Mutating a helical minibinder against a plant C2 domain

A binder that lies across β-strands faces a mixed chemical problem: exposed backbone groups need hydrogen-bond partners when water is displaced, while hydrophobic and charged side chains sit close together. The site considered here, made of strands and neighboring loops, belongs to a C2 domain-containing protein from Pentapetalae.

Target sequence: MDSILGLLKLRIKKGINLAVRDTSSSDPYVVVNIGEQKLKTKVIKDNCNPEWNEELILSIKDFNTPINLTIYDKDTLSSDDKMGEAIIELRPYLQCLVMGLERLPDGCVVKRIQPNRVNCLAEESSCIWQDGTIIQEMILRLKNVECGELVCEMEWVDVPGCKGLSELRP

Starting minibinder, 67 residues: GKKSKKEIKKEENQQMLNKVLVKYIRTLKEERKSSSNREELKQELLRLAREGMSYDPDADYLLGVAQ

A model of the two together, with the target as the first chain:
């Protein structure tokens, strides 16, 4: 068995102003892919500002593979239509975890990650020290769609027996 | 297009694994005394990982998590 680096808890919080795909609304759900893993949220009916608040656990094999998110409109009579897509880059977040930080006050900002041409950040995203861990909340601007944003957060879960992140150290 | 039967079973296994993983991770954070609950969840993770390997060879990463 090839060991993984660790686990990542990805909380899919909510969508904001998601695109309409049926006459006046949509039934959105989120599909998350990384490598061969594919996980889905529940479907929220008739809501373009859904609040899923759902935790998905991803196994991380390397720090360069992005997380792919796609939002779909559930359709009972035909194939589901896309409502946009986004990626999450792991490396900037994971680099915070190997800095050797300890005993910081809760709420301390460890790193600020700016929107750029590669990531889907709609605004500055902070990696924040909270209860012995680092949490990154993101607002992602969806691509290939006329409107919509996705709010999510991630938290690393260090599990015994995993490789860990030592290879990421400078 | 259409998903194959194998792809559907792989996705179902991954969703089931996620539900168990969320619970298992909570036991790691909340306490140190409930080892039987954690062990039961660990054994369920191992079972699902082994079943999933017939559909998804990469599911074996969970065997490391449950060690």
């Amino acid at each position: 068995m090839d060991s993984i680096l660790g686990l990542l808890k990805l909380r899919i919080k909510k969508g904001i102003n998601l695109a309409v795909r049926d006459t006046s609304s949509s039934d959105p759900y989120v599909v998350v892919n990384i490598g061969e893993q594919k996980l889905k949220t529940k479907v929220i009916k008739d809501n373009c500002n859904p609040e899923w608040n759902e935790e998905l656990i991803l196994s991380i094999k390397d720090f360069n593979t992005p997380i792919n998110l796609t939002i779909y409109d559930k359709d009972t009579l035909s194939s589901d239509d896309k409502m946009g897509e986004a990626i999450i880059e792991l490396r900037p977040y994971l680099q915070c975890l190997v800095m050797g930080l300890e005993r910081l006050p809760d709420g301390c900002v460890v790193k600020r990650i700016q929107p750029n041409r590669v990531n889907c950040l709609a605004e500055e995203s902070s990696c924040i020290w909270q209860d012995g861990t680092i949490i990154q909340e993101m607002i992602l601007r969806l691509k290939n769609v006329e409107c919509g944003e996705l709010v999510c957060e991630m938290e690393w879960v260090d599990v015994p027996g995993c490789k860990g992140l030592s290879e990421l150290r400078p | 297009g259409k998903k194959s039967k194998k792809e559907i079973k792989k996705e179902e296994n991954q969703q089931m694994l996620n539900k168990v993983l969320v619970k298992y991770i909570r036991t790691l954070k909340e306490e140190r005394k409930s080892s039987s609950n954690r062990e039961e969840l660990k054994q369920e993770l191992l079972r699902l990982a082994r079943e999933g390997m017939s559909y998804d060879p990469d599911a074996d990463y969970l065997l490391g998590v449950a060690q």

All structures and effects on binding described here come from a model's predictions, with no laboratory measurement behind them. Each candidate is built on the best design so far, called the reference, and compared with it.

Q14H+N18V+L21M is predicted to be neutral and is not kept. In the binder's first helix, Gln14 hydrogen-bonds to the backbone of target Glu36 and Lys38, and Asn18 to that of Glu55 and Ile57. After mutation the binder shifts: His14 bonds to target Ser59, Val18 rests against Leu7 and Ile57, and position 21 moves from Ile57 to Leu7. The new contacts may offset the lost backbone bonds.

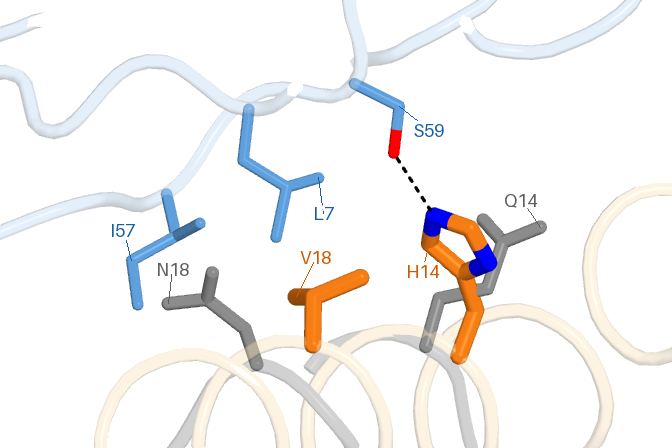
N18V and Q14H near target Leu7, Ile57 and Ser59, with the old binder laid onto the new pose, old side chains gray, new ones orange and target residues blue. These views use one predicted model apiece and draw its polar contacts as dashes; the description keeps to bonds found in a majority of the models.

Q14I+V22K+I25W underperforms badly in silico, and the model cannot place it reliably. In the reference, binder Val22 and Ile25 both lie against target Ile57, and Ile25 also reaches Val157. A charge and a bulky indole may fit this hydrophobic patch poorly, while isoleucine cannot make the side-chain hydrogen bonds of Gln14.

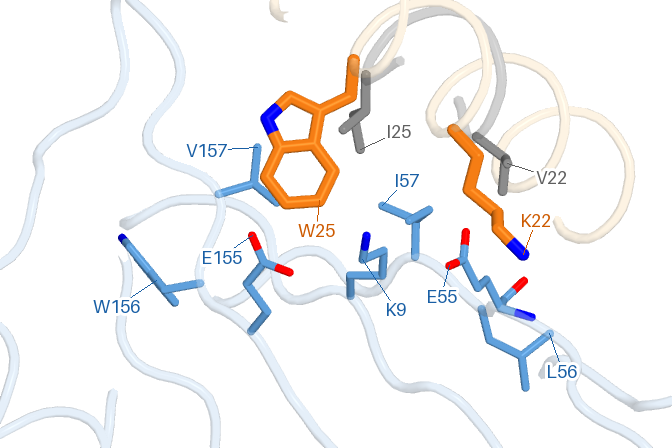
I25W and V22K laid onto the reference pose, near target Glu55, Ile57, Glu155 and Val157.

N18I+D60W+V65M comes out behind in the prediction, with no dependable bound structure. Asp60 and Val65, in the binder's third helix, only graze the target, at Met1 and Asp2 and at Val159 and Pro160 respectively. Losing the backbone-binding amide of Asn18 is a plausible cost, though the larger side chains could also contribute.

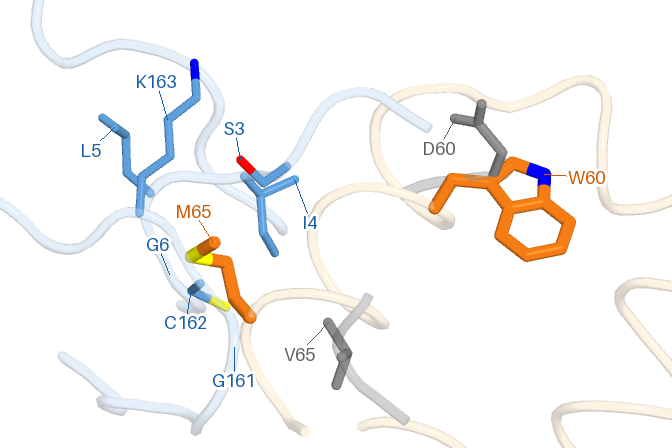
V65M and D60W on the reference pose, near target Ser3, Ile4, Gly161 and Cys162.

By the model, K10F+Y61L is far less likely to bind. Binder Lys10 forms a salt bridge with target Glu36 that phenylalanine cannot make. Binder Tyr61 covers target Ile4 and Ser59, perhaps better than the shorter leucine can. The candidate's placement is too uncertain to show which loss matters.

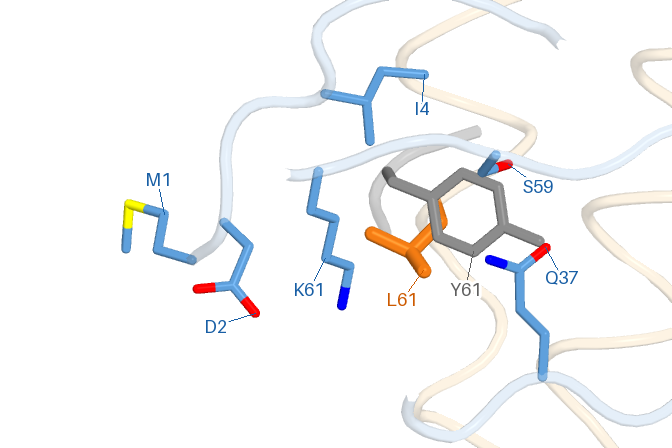
Y61L among target residues including Ile4, Ser59 and Lys61.

L21V+I25M+Y61V is predicted to be strongly deleterious and yields no trustworthy complex. Binder Leu21 and Ile25 share the surface of target Ile57. Valine shortens the reach of positions 21 and 61, and methionine replaces a branched side chain with a flexible one, so packing may loosen in several places at once.

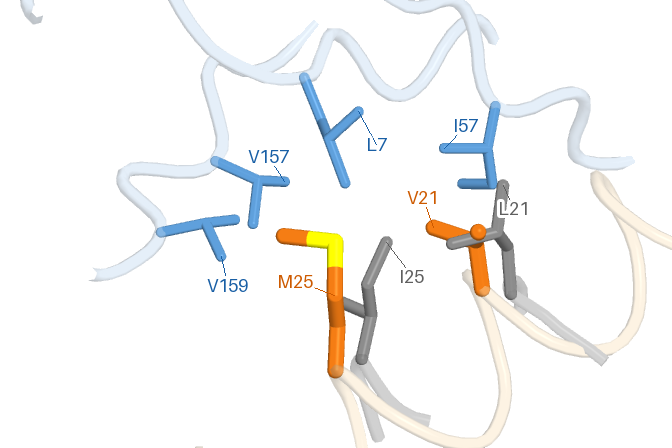
I25M and L21V on the reference pose, beside target Leu7, Ile57, Val157 and Val159.

N18F+D56H+V65W falls far behind in the prediction, its position unresolved. Binder Asp56, in a loop, only brushes target Glu36, and Val65 is similarly peripheral. Asn18, however, nestles against target Leu39 and Leu56, where a phenyl ring would give up the backbone bonds and might crowd the strands.

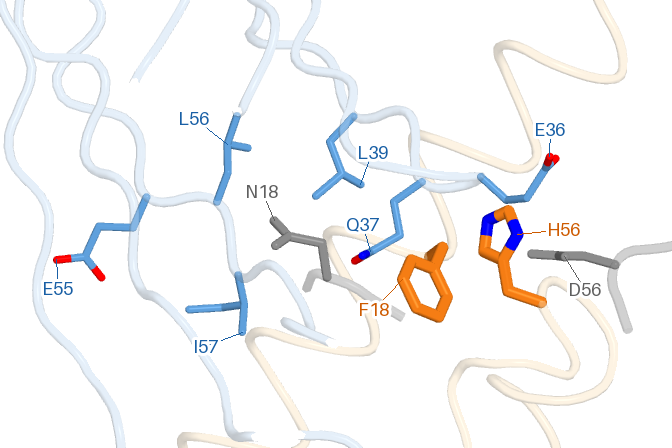
N18F and D56H on the reference pose, near target Glu36, Leu39, Leu56 and Ile57.

K10N+K29Y+D60Y underperforms in silico. It removes the binder lysines that pair with target Glu36 and Glu155. It also removes the like-charge approach of binder Lys29 to target Lys9, but any relief seems insufficient. Without a reliable structure, the roles of the new tyrosines remain unknown.

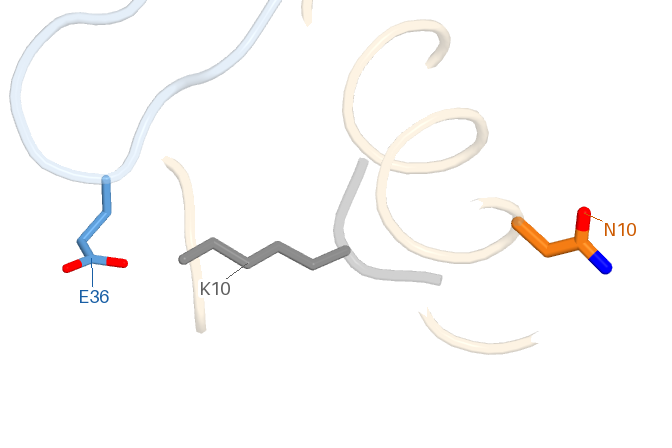
K10N on the reference pose, beside target Glu36.

Q14E+Q15E makes binding much less likely, by the model, and leaves no clear docking arrangement. Like Gln14, binder Gln15 hydrogen-bonds to target backbone, at Lys40, and it also leans on Leu39. Glutamate might seem suited to the nearby target lysines, but it cannot donate a hydrogen bond and is costly to strip of water, which may explain the result.

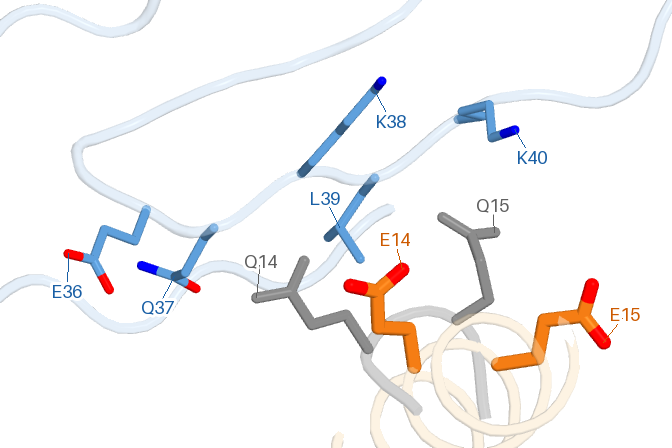
Q14E and Q15E along the target segment from Glu36 to Lys40.

V22I+R38L outperforms the starting design in silico and becomes the reference. Binder Ile22 keeps valine's contact with target Ile57 and offers one more carbon for burial. In the second helix, Arg38 has no lasting target contact, whereas Leu38 just reaches target Val159 and Pro160. Fuller hydrophobic coverage is a reasonable explanation, but the two contributions cannot be separated.

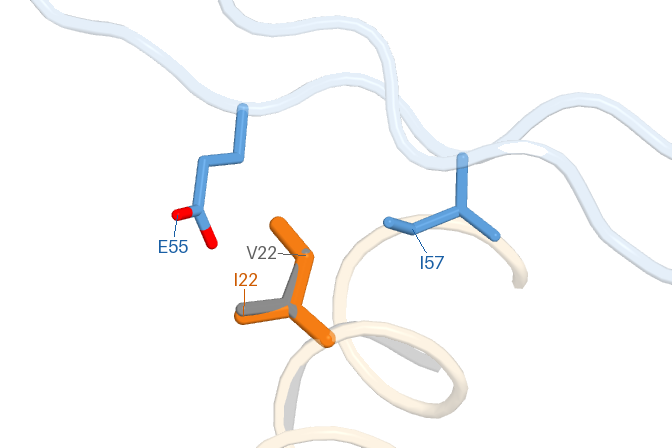
V22I beside target Glu55 and Ile57.

L21H+T27I+L41K comes out far ahead in the prediction, and all three mutations join V22I+R38L in the new reference. Binder His21 lies against target Leu7 and Ile57, as Leu21 does in the preceding reference. Positions 27 and 41 make no persistent target contact before or after.

The contact changes appear elsewhere. Binder Glu11 gains a salt bridge to target Lys40, Asn18 regains a backbone bond to Glu55, and Ile22 now touches Glu55 too. Binder Gln14 loses its bond to target Glu36, and Asp58 loses its contacts with Ile4 and Lys61. The first helix may be seated better, through either the flat, polar imidazole or changes within the binder's own fold.

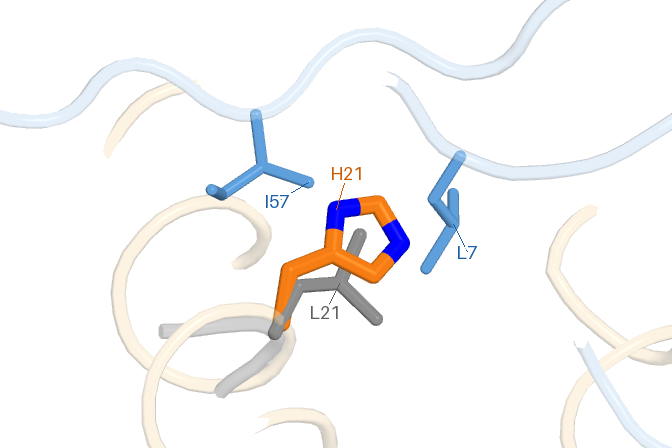
L21H beside target Leu7 and Ile57.

Against this reference, I25A+R32K is predicted to be highly deleterious, and no reliable complex emerges. Binder Ile25 spans target Leu7, Ile57 and Val157, a space that alanine would probably leave underfilled. Binder Arg32 hydrogen-bonds to the backbone of target Asp158, and lysine keeps its charge but not its bonding geometry.

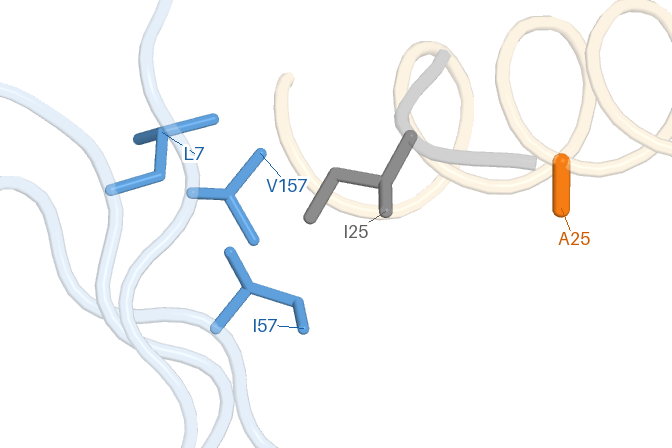
I25A on the reference pose, facing target Leu7, Ile57 and Val157.

E11D+Q15I+R32K underperforms by a wide margin in silico, with its placement in doubt. Binder Glu11 pairs with both Lys38 and Lys40 of the target, and the shorter aspartate may struggle to reach them. Isoleucine removes the amide of Gln15, and the bond from Arg32 is again at risk.

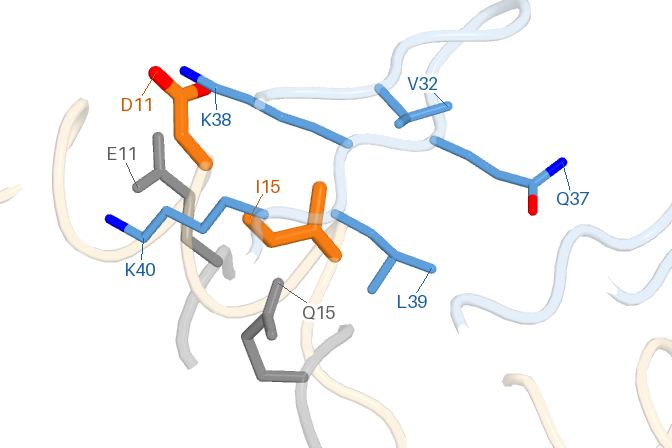
Q15I and E11D on the reference pose, near target Lys38, Leu39 and Lys40.

The model finds Q14V+I25L+R32V far less likely to bind and gives it no settled position. The valines cannot reproduce the side-chain bonds to the backbone of target Lys38 and Asp158. Leucine at binder position 25 stays hydrophobic but branches differently, which might also disturb the fit.

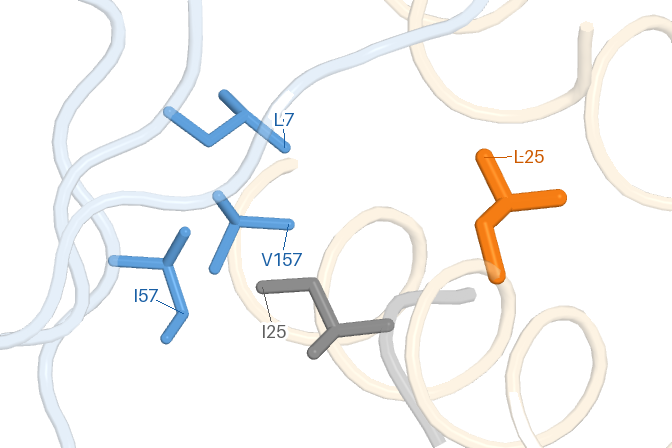
I25L on the reference pose, facing target Leu7, Ile57 and Val157.

Q14I+N18Y+L28M ends up far behind in the prediction. Two binder amides that engage target backbone are replaced together, one by a large ring, and Leu28, which rests on target Pro160, gives way to a more flexible residue. Lost hydrogen bonds and crowding are plausible causes, although the structure is too uncertain to confirm either.

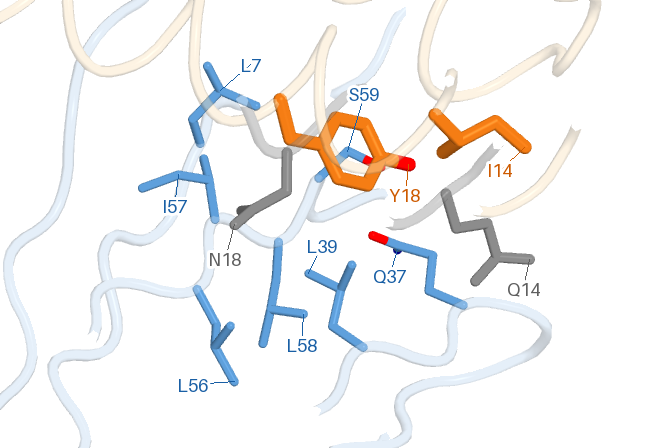
N18Y and Q14I on the reference pose, near target Gln37, Leu39, Leu56 and Ile57.

Q14M+D60K is predicted to be neutral, so the reference stands. Binder Met14 gives up the backbone bond to target Lys38 and only skims Lys38 and Leu39, while Lys60 loses aspartate's contact with target Met1. Both original contacts therefore appear dispensable, a warning against blaming other results solely on the loss of the Gln14 amide.

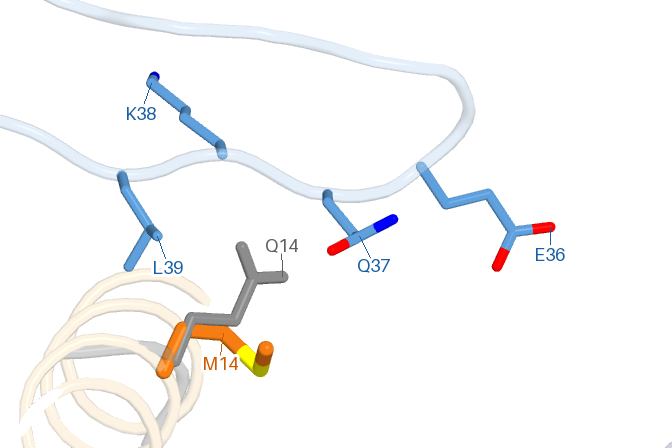
Q14M beside target Glu36, Gln37, Lys38 and Leu39.

H21V+Y24S+Q67Y underperforms sharply in silico and cannot be docked with confidence. Binder Tyr24 has only a glancing contact with target Val159, and Gln67 has no regular partner. Valine may be too short to replace His21 against target Leu7 and Ile57, in keeping with the earlier candidate carrying Val21. Valine and serine could also weaken the helix.

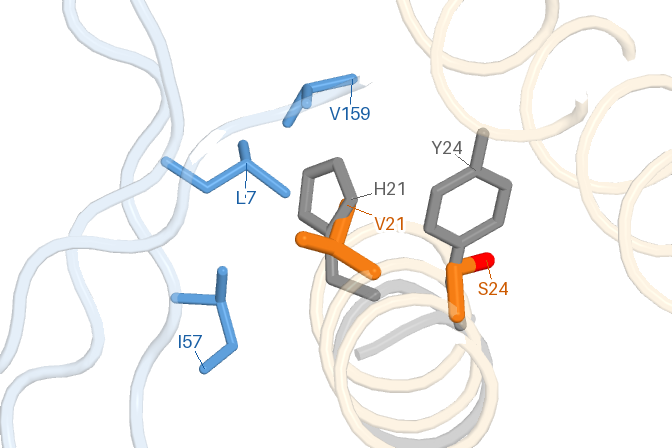
H21V and Y24S on the reference pose, near target Leu7, Ile57 and Val159.

Q14W+Q15M is predicted to be strongly deleterious. Binder Trp14 lies against target Glu36 and Gln37 and bonds to the Glu36 backbone, and Met15 covers Leu39 and Lys40, but the backbone bonds to Lys38 and Lys40 disappear. Farther along, binder Tyr24 gains packing against target Val159, while Asn18 and Ile22 lose their contacts with Glu55 and Lys29 loses its salt bridge to Glu155. New local packing seems to come at the expense of the helix's overall seating.

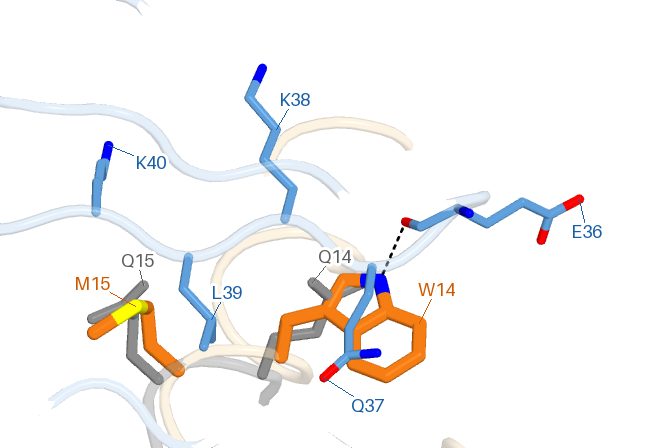
Q14W and Q15M along the target segment from Glu36 to Lys40.

The best design overall carries L21H+V22I+T27I+R38L+L41K. It comes out far ahead of the start in the prediction, and its interface is modelled with confidence.

Final sequence: GKKSKKEIKKEENQQMLNKVHIKYIRILKEERKSSSNLEEKKQELLRLAREGMSYDPDADYLLGVAQ

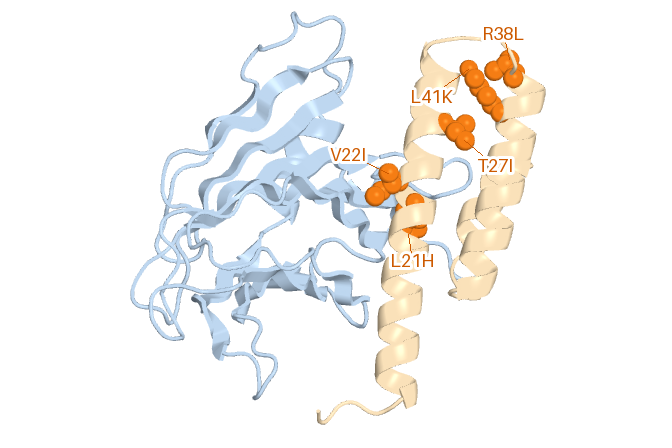
The final complex, with the target pale blue, the binder pale orange and side chains that differ from the start as orange spheres.

The predictions favor a long helix that covers the target's Leu7, Ile57 and Val157 patch with His21, Ile22 and Ile25. Beside that patch, they favor amides at binder positions 15 and 18 to hydrogen-bond with the backbone of target Lys40, Glu55 and Ile57. Complementary charges flank this center, with binder Glu11 meeting target Lys38 and Lys40, Lys29 meeting Glu155, and Lys33 meeting Asp131. On the target's loops, Pro160 takes the aliphatic binder residue Leu28, the Asp158 backbone takes a hydrogen bond from Arg32, and Ile4 takes the aromatic Tyr61. Binder positions 14 and 60 appear to allow some variation, while Ile27, Leu38 and Lys41 accompany the predicted gains despite little or no target contact.

The model disfavors candidates that replace binder Gln15, Ile25 or Arg32, put an aromatic ring at position 18, shorten position 21 to valine, or trade Tyr61 for a smaller aliphatic residue. Each of these mutations is tested only alongside others, so they are patterns to avoid rather than separately established causes.